# A nanobody against UPF0235 protein C4545_03515

The target was UPF0235 protein C4545_03515 from Anaerolineaceae.

Target sequence: MNELHIEIKVIPNASKTELIGFMENDVLKIKVKGVPEKGKANQELIRYLEEIFNVKRGAVRIIAGETSRLKHICITGKEKSDLQKLVDRR

Starting nanobody, numbered sequentially along the chain: QVQLQESGGGLVQPGGSLRLSCAASGSGFIIKYMGWYRQDPGKGRELVALIVDSGETYYAGSVKGRFTISRDNAKNTVYLEMSSLKPEDTAVYYCNAFVKPPGEEDESFWGQGTQVTVSS

In silico complex, binder last:
């Protein structure tokens, strides 16, 4: 089973959660809505990623950076090409 | 600031073996994970293997069973043992470290890359 590993830079406290695009070094920039209670911003990011990648609950994991804006994310059942297609559609 | 020094790349025949090493140096940081990515010409970097501070490991499907990642915590050094090498393993291999500096946001650092070429 393939796993997609990506680094995501979170822009917090946005009005809407949305994928912005790639930054340097293949880092993906994503705005995340809301004001964080602990765990709430991460839950929103995970739900958003589940939605745009069309994967089931539990397929998206934060491997590192849980309390940081820079995060390493693992997505089960996806490949780099799936990410590129999402970014290209924007 | 973290510096990563890679070694062990080179030219090898199909079916051969190589060992890559990457030493992390610097001060005032906690290493959350270290690992290896590789890059084909014209493509982005793809994960090869990763070892997190708990000891948990992750491998790309294409290398699972052939490559083994390990870490020497005393030396802040990660190793990639590559066996049964194939021409499709040819790439520039980059060491990666994800670190937590004191009072800072987490950061990702990369080595300069080491070439692995598998050719008869």
């Amino acid at each position: 089973m393939n796993e997609l590993h990506i680094e995501i830079k979170v822009i917090p406290n946005a009005s809407k959660t949305e994928l912005i695009g790639f930054m340097e070094n293949d880092v993906l920039k994503i705005k995340v809505k809301g004001v964080p209670e602990k765990g709430k911003a991460n839950q929103e990011l995970i739900r958003y990623l589940e939605e745009i990648f069309n994967v089931k609950r539990g397929a998206v994991r934060i491997i590192a950076g849980e309390t940081s804006r820079l995060k390493h994310i693992c997505i089960t059942g996806k490949e780099k090409s799936d990410l590129q297609k999402l970014v290209d559609r924007r | 600031q973290v510096q990563l020094q890679e070694s062990g790349g080179g030219l090898v025949q199909p079916g051969g073996s190589l060992r890559l090493s990457c030493a992390a140096s610097g001060s005032g940081f906690i290493i959350k994970y270290m690992g290896w990515y590789r890059q084909d010409p014209g493509k982005g970097r793809e994960l090869v293997a990763l070892i997190v501070d708990s000891g948990e490991t992750y491998y790309a499907g294409s290398v699972k069973g052939r490559f083994t990642i390990s870490r020497d915590n005393a030396k802040n050094t990660v190793y990639l043992e590559m066996s049964s090498l194939k021409p499709e393993d040819t790439a520039v291999y980059y060491c990666n470290a994800f670190v937590k500096p004191p009072g800072e946001e987490d950061e990702s650092f990369w080595g300069q890359g080491t070439q692995v070429t598998v050719s008869s």

All structures and binding effects were predicted by computation, and none was measured.

## CDR2 and the target's strands

The first candidate carried Y58H in CDR2, and its predicted binding was stronger than the starting design's. The tyrosine had rested against target H5 and I63 and hydrogen-bonded to R61. Histidine kept the H5 contact, gave up the other two and formed a hydrogen bond to target E3. A compact ring that can donate to a carboxylate seemed to suit this spot, and the candidate became the parent.

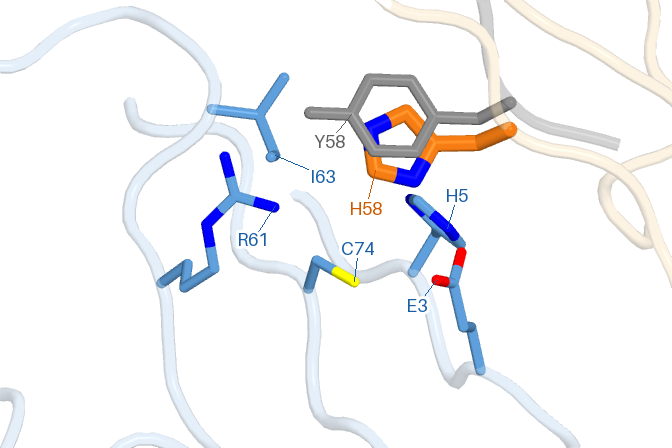
Y58H with target E3, H5, R61 and I63, showing the old side chain in gray, the new one in orange and target residues in blue. The close-ups each come from a single predicted structure, whose polar contacts are dashed; the text follows the consensus of the predictions, so the two can differ.

## CDR3 and CDR1 around the target's S68 loop

P102K, in CDR3, left predicted binding essentially unchanged. Neither proline nor lysine made a lasting contact with the target, so the added charge had no evident partner. The parent was kept.

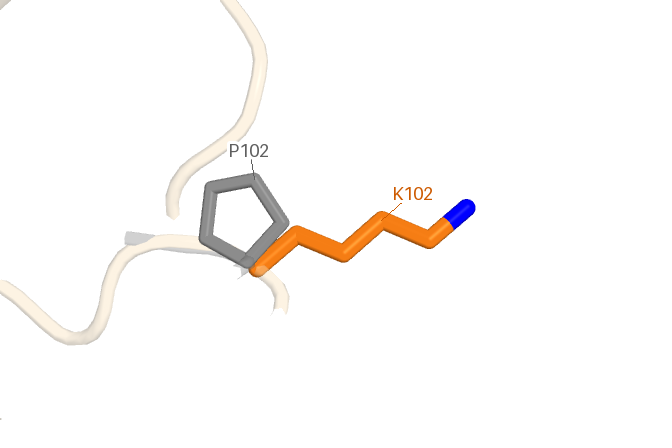
P102K, with no target residue near enough to be drawn.

Further along CDR3, E105W was inferior to the parent by the score. The glutamate had hydrogen-bonded to target S68 and to the backbone of R69, while also lying against R69. Tryptophan kept only the packing, which suggested that a large ring could not stand in for a carboxylate on this polar loop.

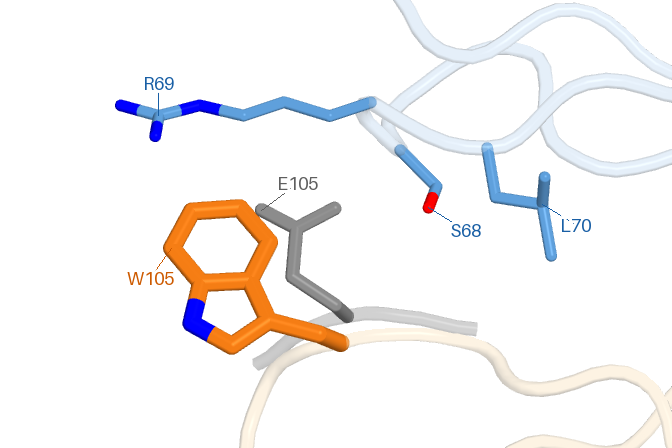
E105W with target S68, R69 and L70.

Predicted binding also weakened with D106E, next door. The aspartate had sat against target S68 and hydrogen-bonded to it through the binder's backbone. Glutamate still touched S68 but lost that bond, and a new salt bridge between binder E105 and target R69 did not make up the difference. The extra methylene may have changed how CDR3 settled against the loop.

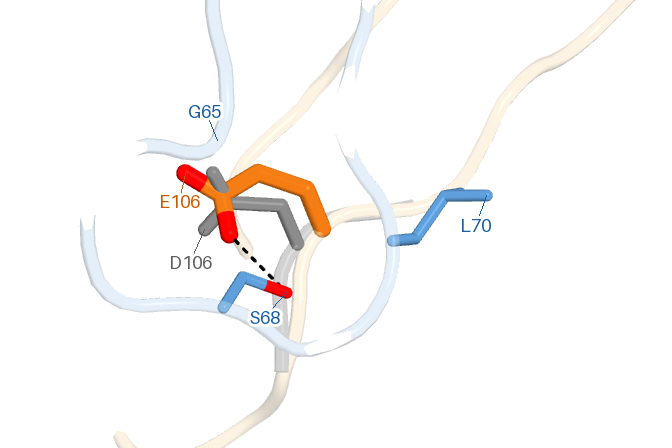
D106E with target G65, S68 and L70.

The candidate with K32I, in CDR1, was about level with the parent by the score. Lysine had only grazed target A64, whereas isoleucine packed against it. That small nonpolar contact brought no clear benefit, and the edit was not carried forward.

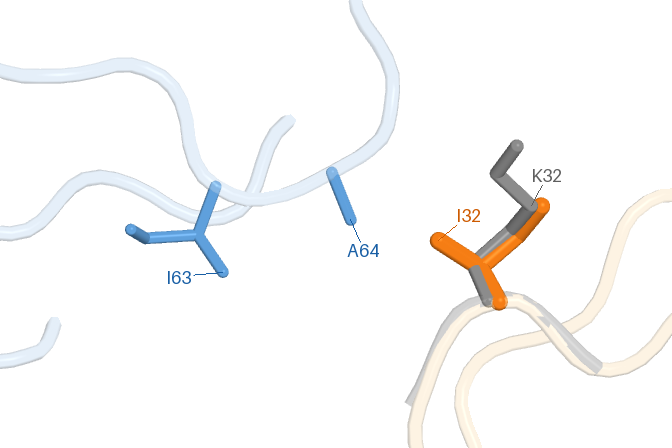
K32I with target I63 and A64.

E105R made predicted binding much weaker. Arginine held none of the glutamate's contacts with target S68 and R69, and the backbone bond from binder D106 to S68 disappeared too. A positive charge beside R69 was probably repelled, loosening the neighbouring part of CDR3 as well.

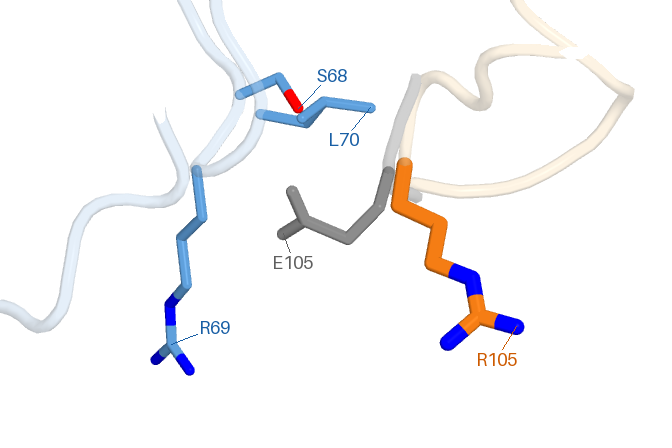
E105R with target S68, R69 and L70.

## The strand face and its bordering loop

With L50R in CDR2, the candidate was far inferior by the score. Leucine had only brushed target H5 and H72, but with arginine the complex could not be modelled with confidence, leaving no new contacts to interpret. One possibility was that a long, charged side chain could not be accommodated between the two proteins here.

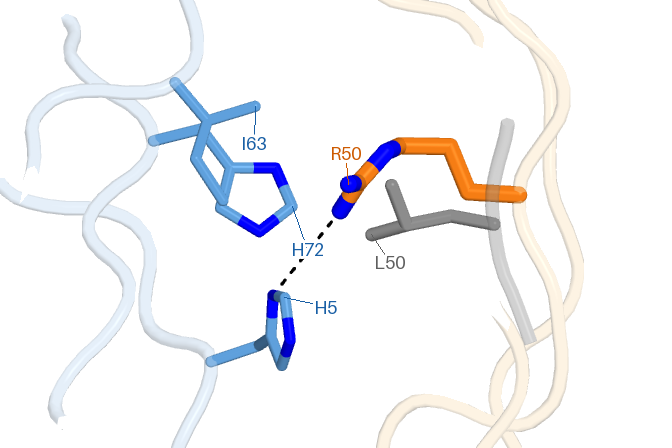
L50R with target H5, I63 and H72.

Back in CDR3, D106Y gave weaker predicted binding. Tyrosine preserved both the packing and the backbone bond with target S68 and also reached G65, while binder K32 settled against target A64. These contacts did not explain the decline. Since glutamate had also done worse, the short aspartate may simply have fitted this part of CDR3 best.

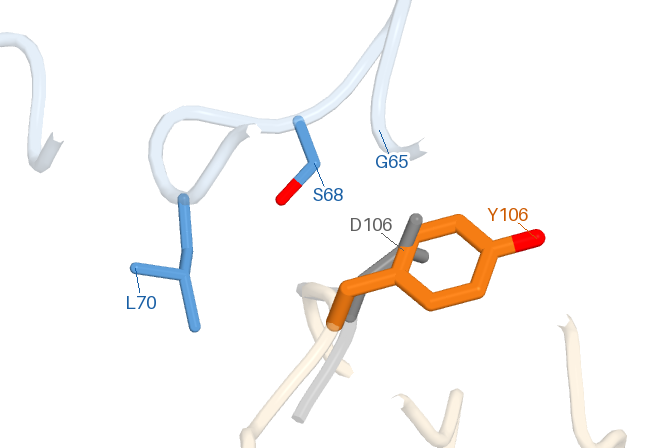
D106Y with target G65, S68 and L70.

Y33R, in CDR1, was inferior by the score. Tyrosine had hydrogen-bonded to target E7 and H72 and lain against A64 and H72. Arginine formed a salt bridge with E7 and kept both kinds of contact with H72, and binder L50 moved against target H5, but the A64 packing was lost. The ion pair apparently did not repay the cost of placing a charge on a partly nonpolar surface.

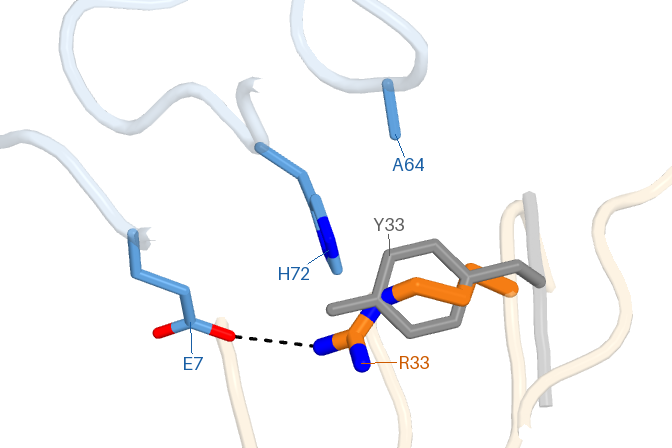
Y33R with target E7, A64 and H72.

Shortening the CDR3 acid with E105D made no appreciable difference to predicted binding. Aspartate lost the hydrogen bond to target S68, but kept the packing and backbone bond with R69 and added a salt bridge to it. Set beside tryptophan and arginine, this suggested that the carboxylate mattered more than its reach. The parent retained E105.

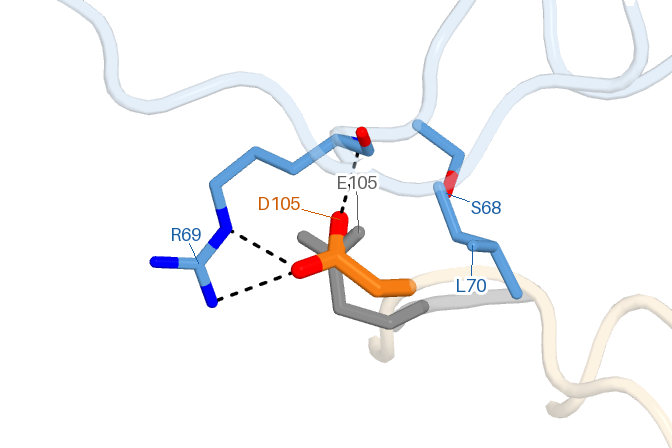
E105D with target S68, R69 and L70.

Predicted binding was much weaker after F98Q, also in CDR3. The phenylalanine had spread across target A64, G65, L70 and K71, while glutamine made only glancing contact with E7 and L70. Binder L50 gained packing against target H72, but binder E105 and D106 lost their hydrogen bonds to the S68 loop. The ring therefore seemed both to cover a nonpolar patch and to hold the rest of CDR3 in position.

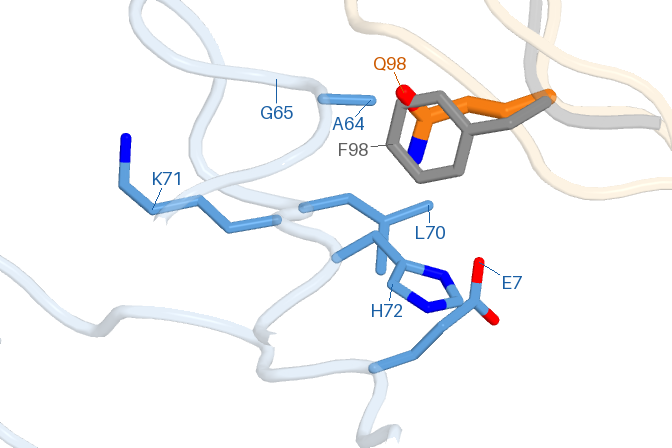
F98Q with target E7, A64, G65, L70, K71 and H72.

## The middle of CDR3

P101I was superior by the score and became the new parent, with H58 still in place. Neither proline nor isoleucine touched the target consistently, but the adjacent binder K100 gained a hydrogen bond to target T67. The effect was presumably indirect: proline restricts the backbone, and replacing it may have let CDR3 take up a more suitable shape.

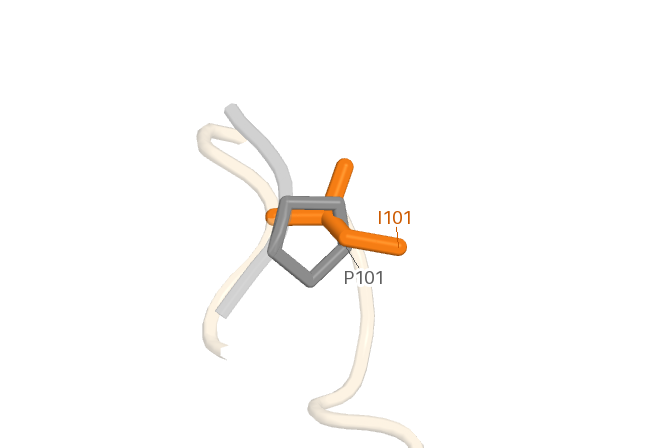
P101I, with no target residue within drawing distance.

## CDR2 and CDR1 against H5, I63 and H72

Putting a large ring into CDR2 with L50W weakened predicted binding. Where leucine had made only light contact, tryptophan lay against target H5 and hydrogen-bonded to E3 and H5, and binder H58 gained packing against E3. However, binder Y33 shifted onto target H5 and I63, losing its A64 contact and its bonds to E7 and H72. The indole appeared to make its own contacts at a neighbour's expense.

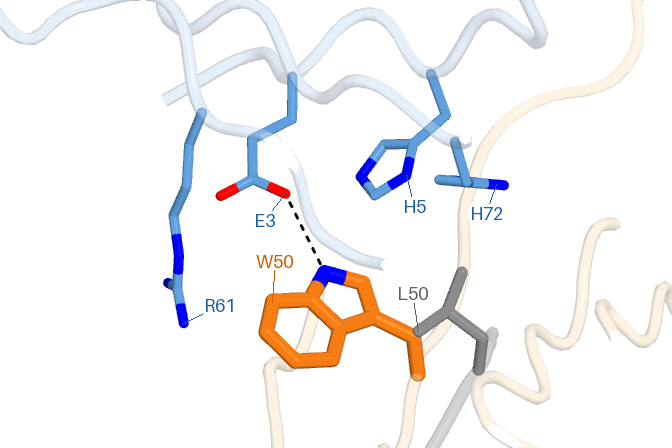
L50W with target E3, H5, R61 and H72.

L50F was far inferior to the parent by the score. Phenylalanine packed against target H5, I63 and H72, more extensively than leucine had, so the contacts alone did not account for the drop. All three replacements here were larger than leucine, which pointed to limited room. Tryptophan's hydrogen bonds may have softened its penalty.

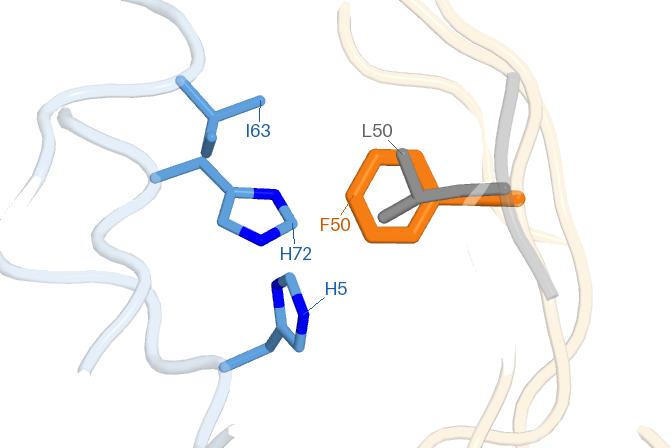
L50F with target H5, I63 and H72.

The H58N candidate had much weaker predicted binding. Asparagine lost the histidine's bond to target E3 and its packing against H5, remaining only at the fringe of E3 and R61. The salt bridge from binder E56 to target R61 was lost as well. Both tyrosine and histidine had covered H5, so a ring seemed important here, and a small polar amide was no substitute.

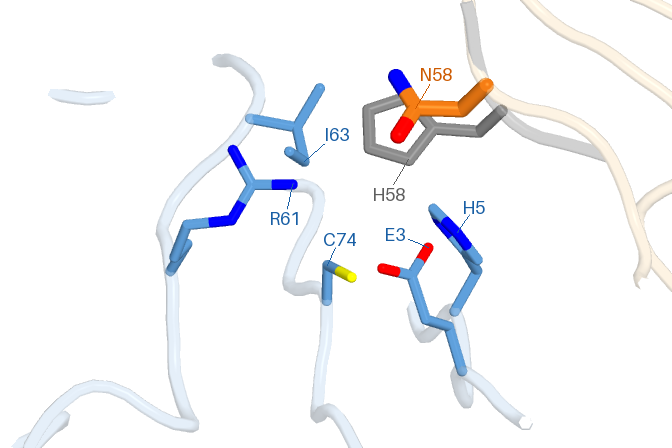
H58N with target E3, H5, R61 and I63.

With Y33I in CDR1, predicted binding was much stronger, and the edit was kept. Isoleucine gave up the tyrosine's hydrogen bonds to target E7 and H72, retained the packing against A64 and H72, and added I63. Binder L50 closed onto target H5 and binder V52 onto I63, although the bond from binder K100 to target T67 was lost. Taken with the arginine result, this suggested that a compact hydrophobe, which let CDR2 pack alongside it, was worth more here than polar bonds to E7.

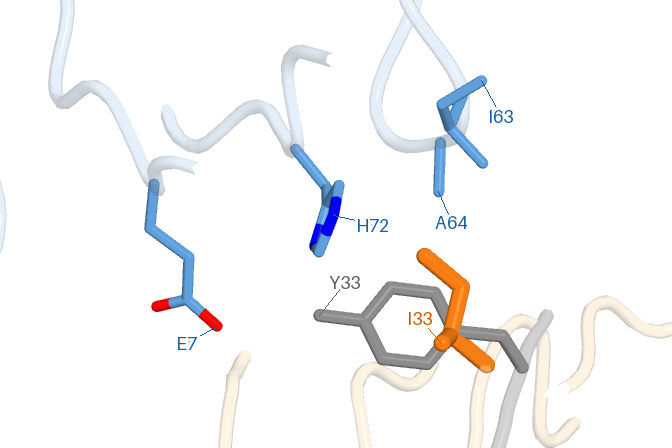
Y33I with target E7, I63, A64 and H72.

## The complex and the target's preferences

The best design combined Y33I, Y58H and P101I. It was far superior to the starting nanobody by the score, and its interface was modelled with confidence.

Final sequence: QVQLQESGGGLVQPGGSLRLSCAASGSGFIIKIMGWYRQDPGKGRELVALIVDSGETHYAGSVKGRFTISRDNAKNTVYLEMSSLKPEDTAVYYCNAFVKIPGEEDESFWGQGTQVTVSS

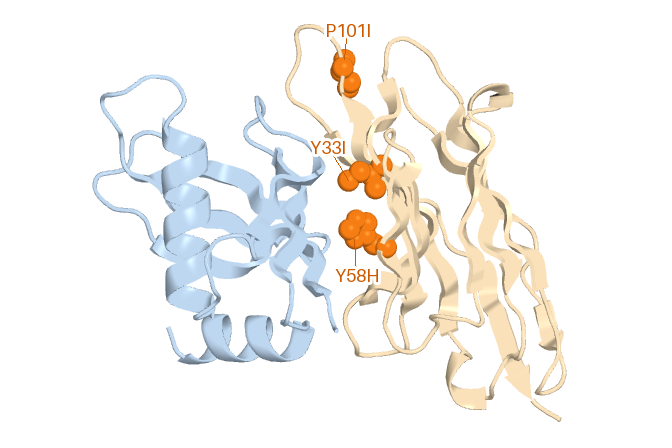
The whole final complex, with the target in pale blue, the binder in pale orange and the side chains that differ from the start as orange spheres.

The predictions favored close nonpolar packing on the target's strands. That meant a compact hydrophobe at binder position 33 against target I63, A64 and H72, supported by binder L50 and V52, and an aromatic ring at binder position 98 over target A64, G65 and L70 to H72. Histidine was preferred at binder position 58, where it could both cover target H5 and bond to E3.

On the target's S68 and R69 loop, the predictions favored an acid of either length at binder position 105 and aspartate at 106. Isoleucine did better than proline at binder position 101 without a contact of its own, while the edits at 32 and 102 were neutral. Binder E56 paired with target R61, binder S108 bonded to target E7, and framework R45 and L47 met target K80 and H5, but none of these was edited, so their importance remained untested.

The predictions disfavored arginine at binder positions 33, 50 and 105, larger side chains at 50 and 106, tryptophan at 105, and amides in place of the rings at 58 and 98. Extra contacts alone were a poor guide, and the favored side chains appeared to be those that fitted while leaving their neighbours well placed.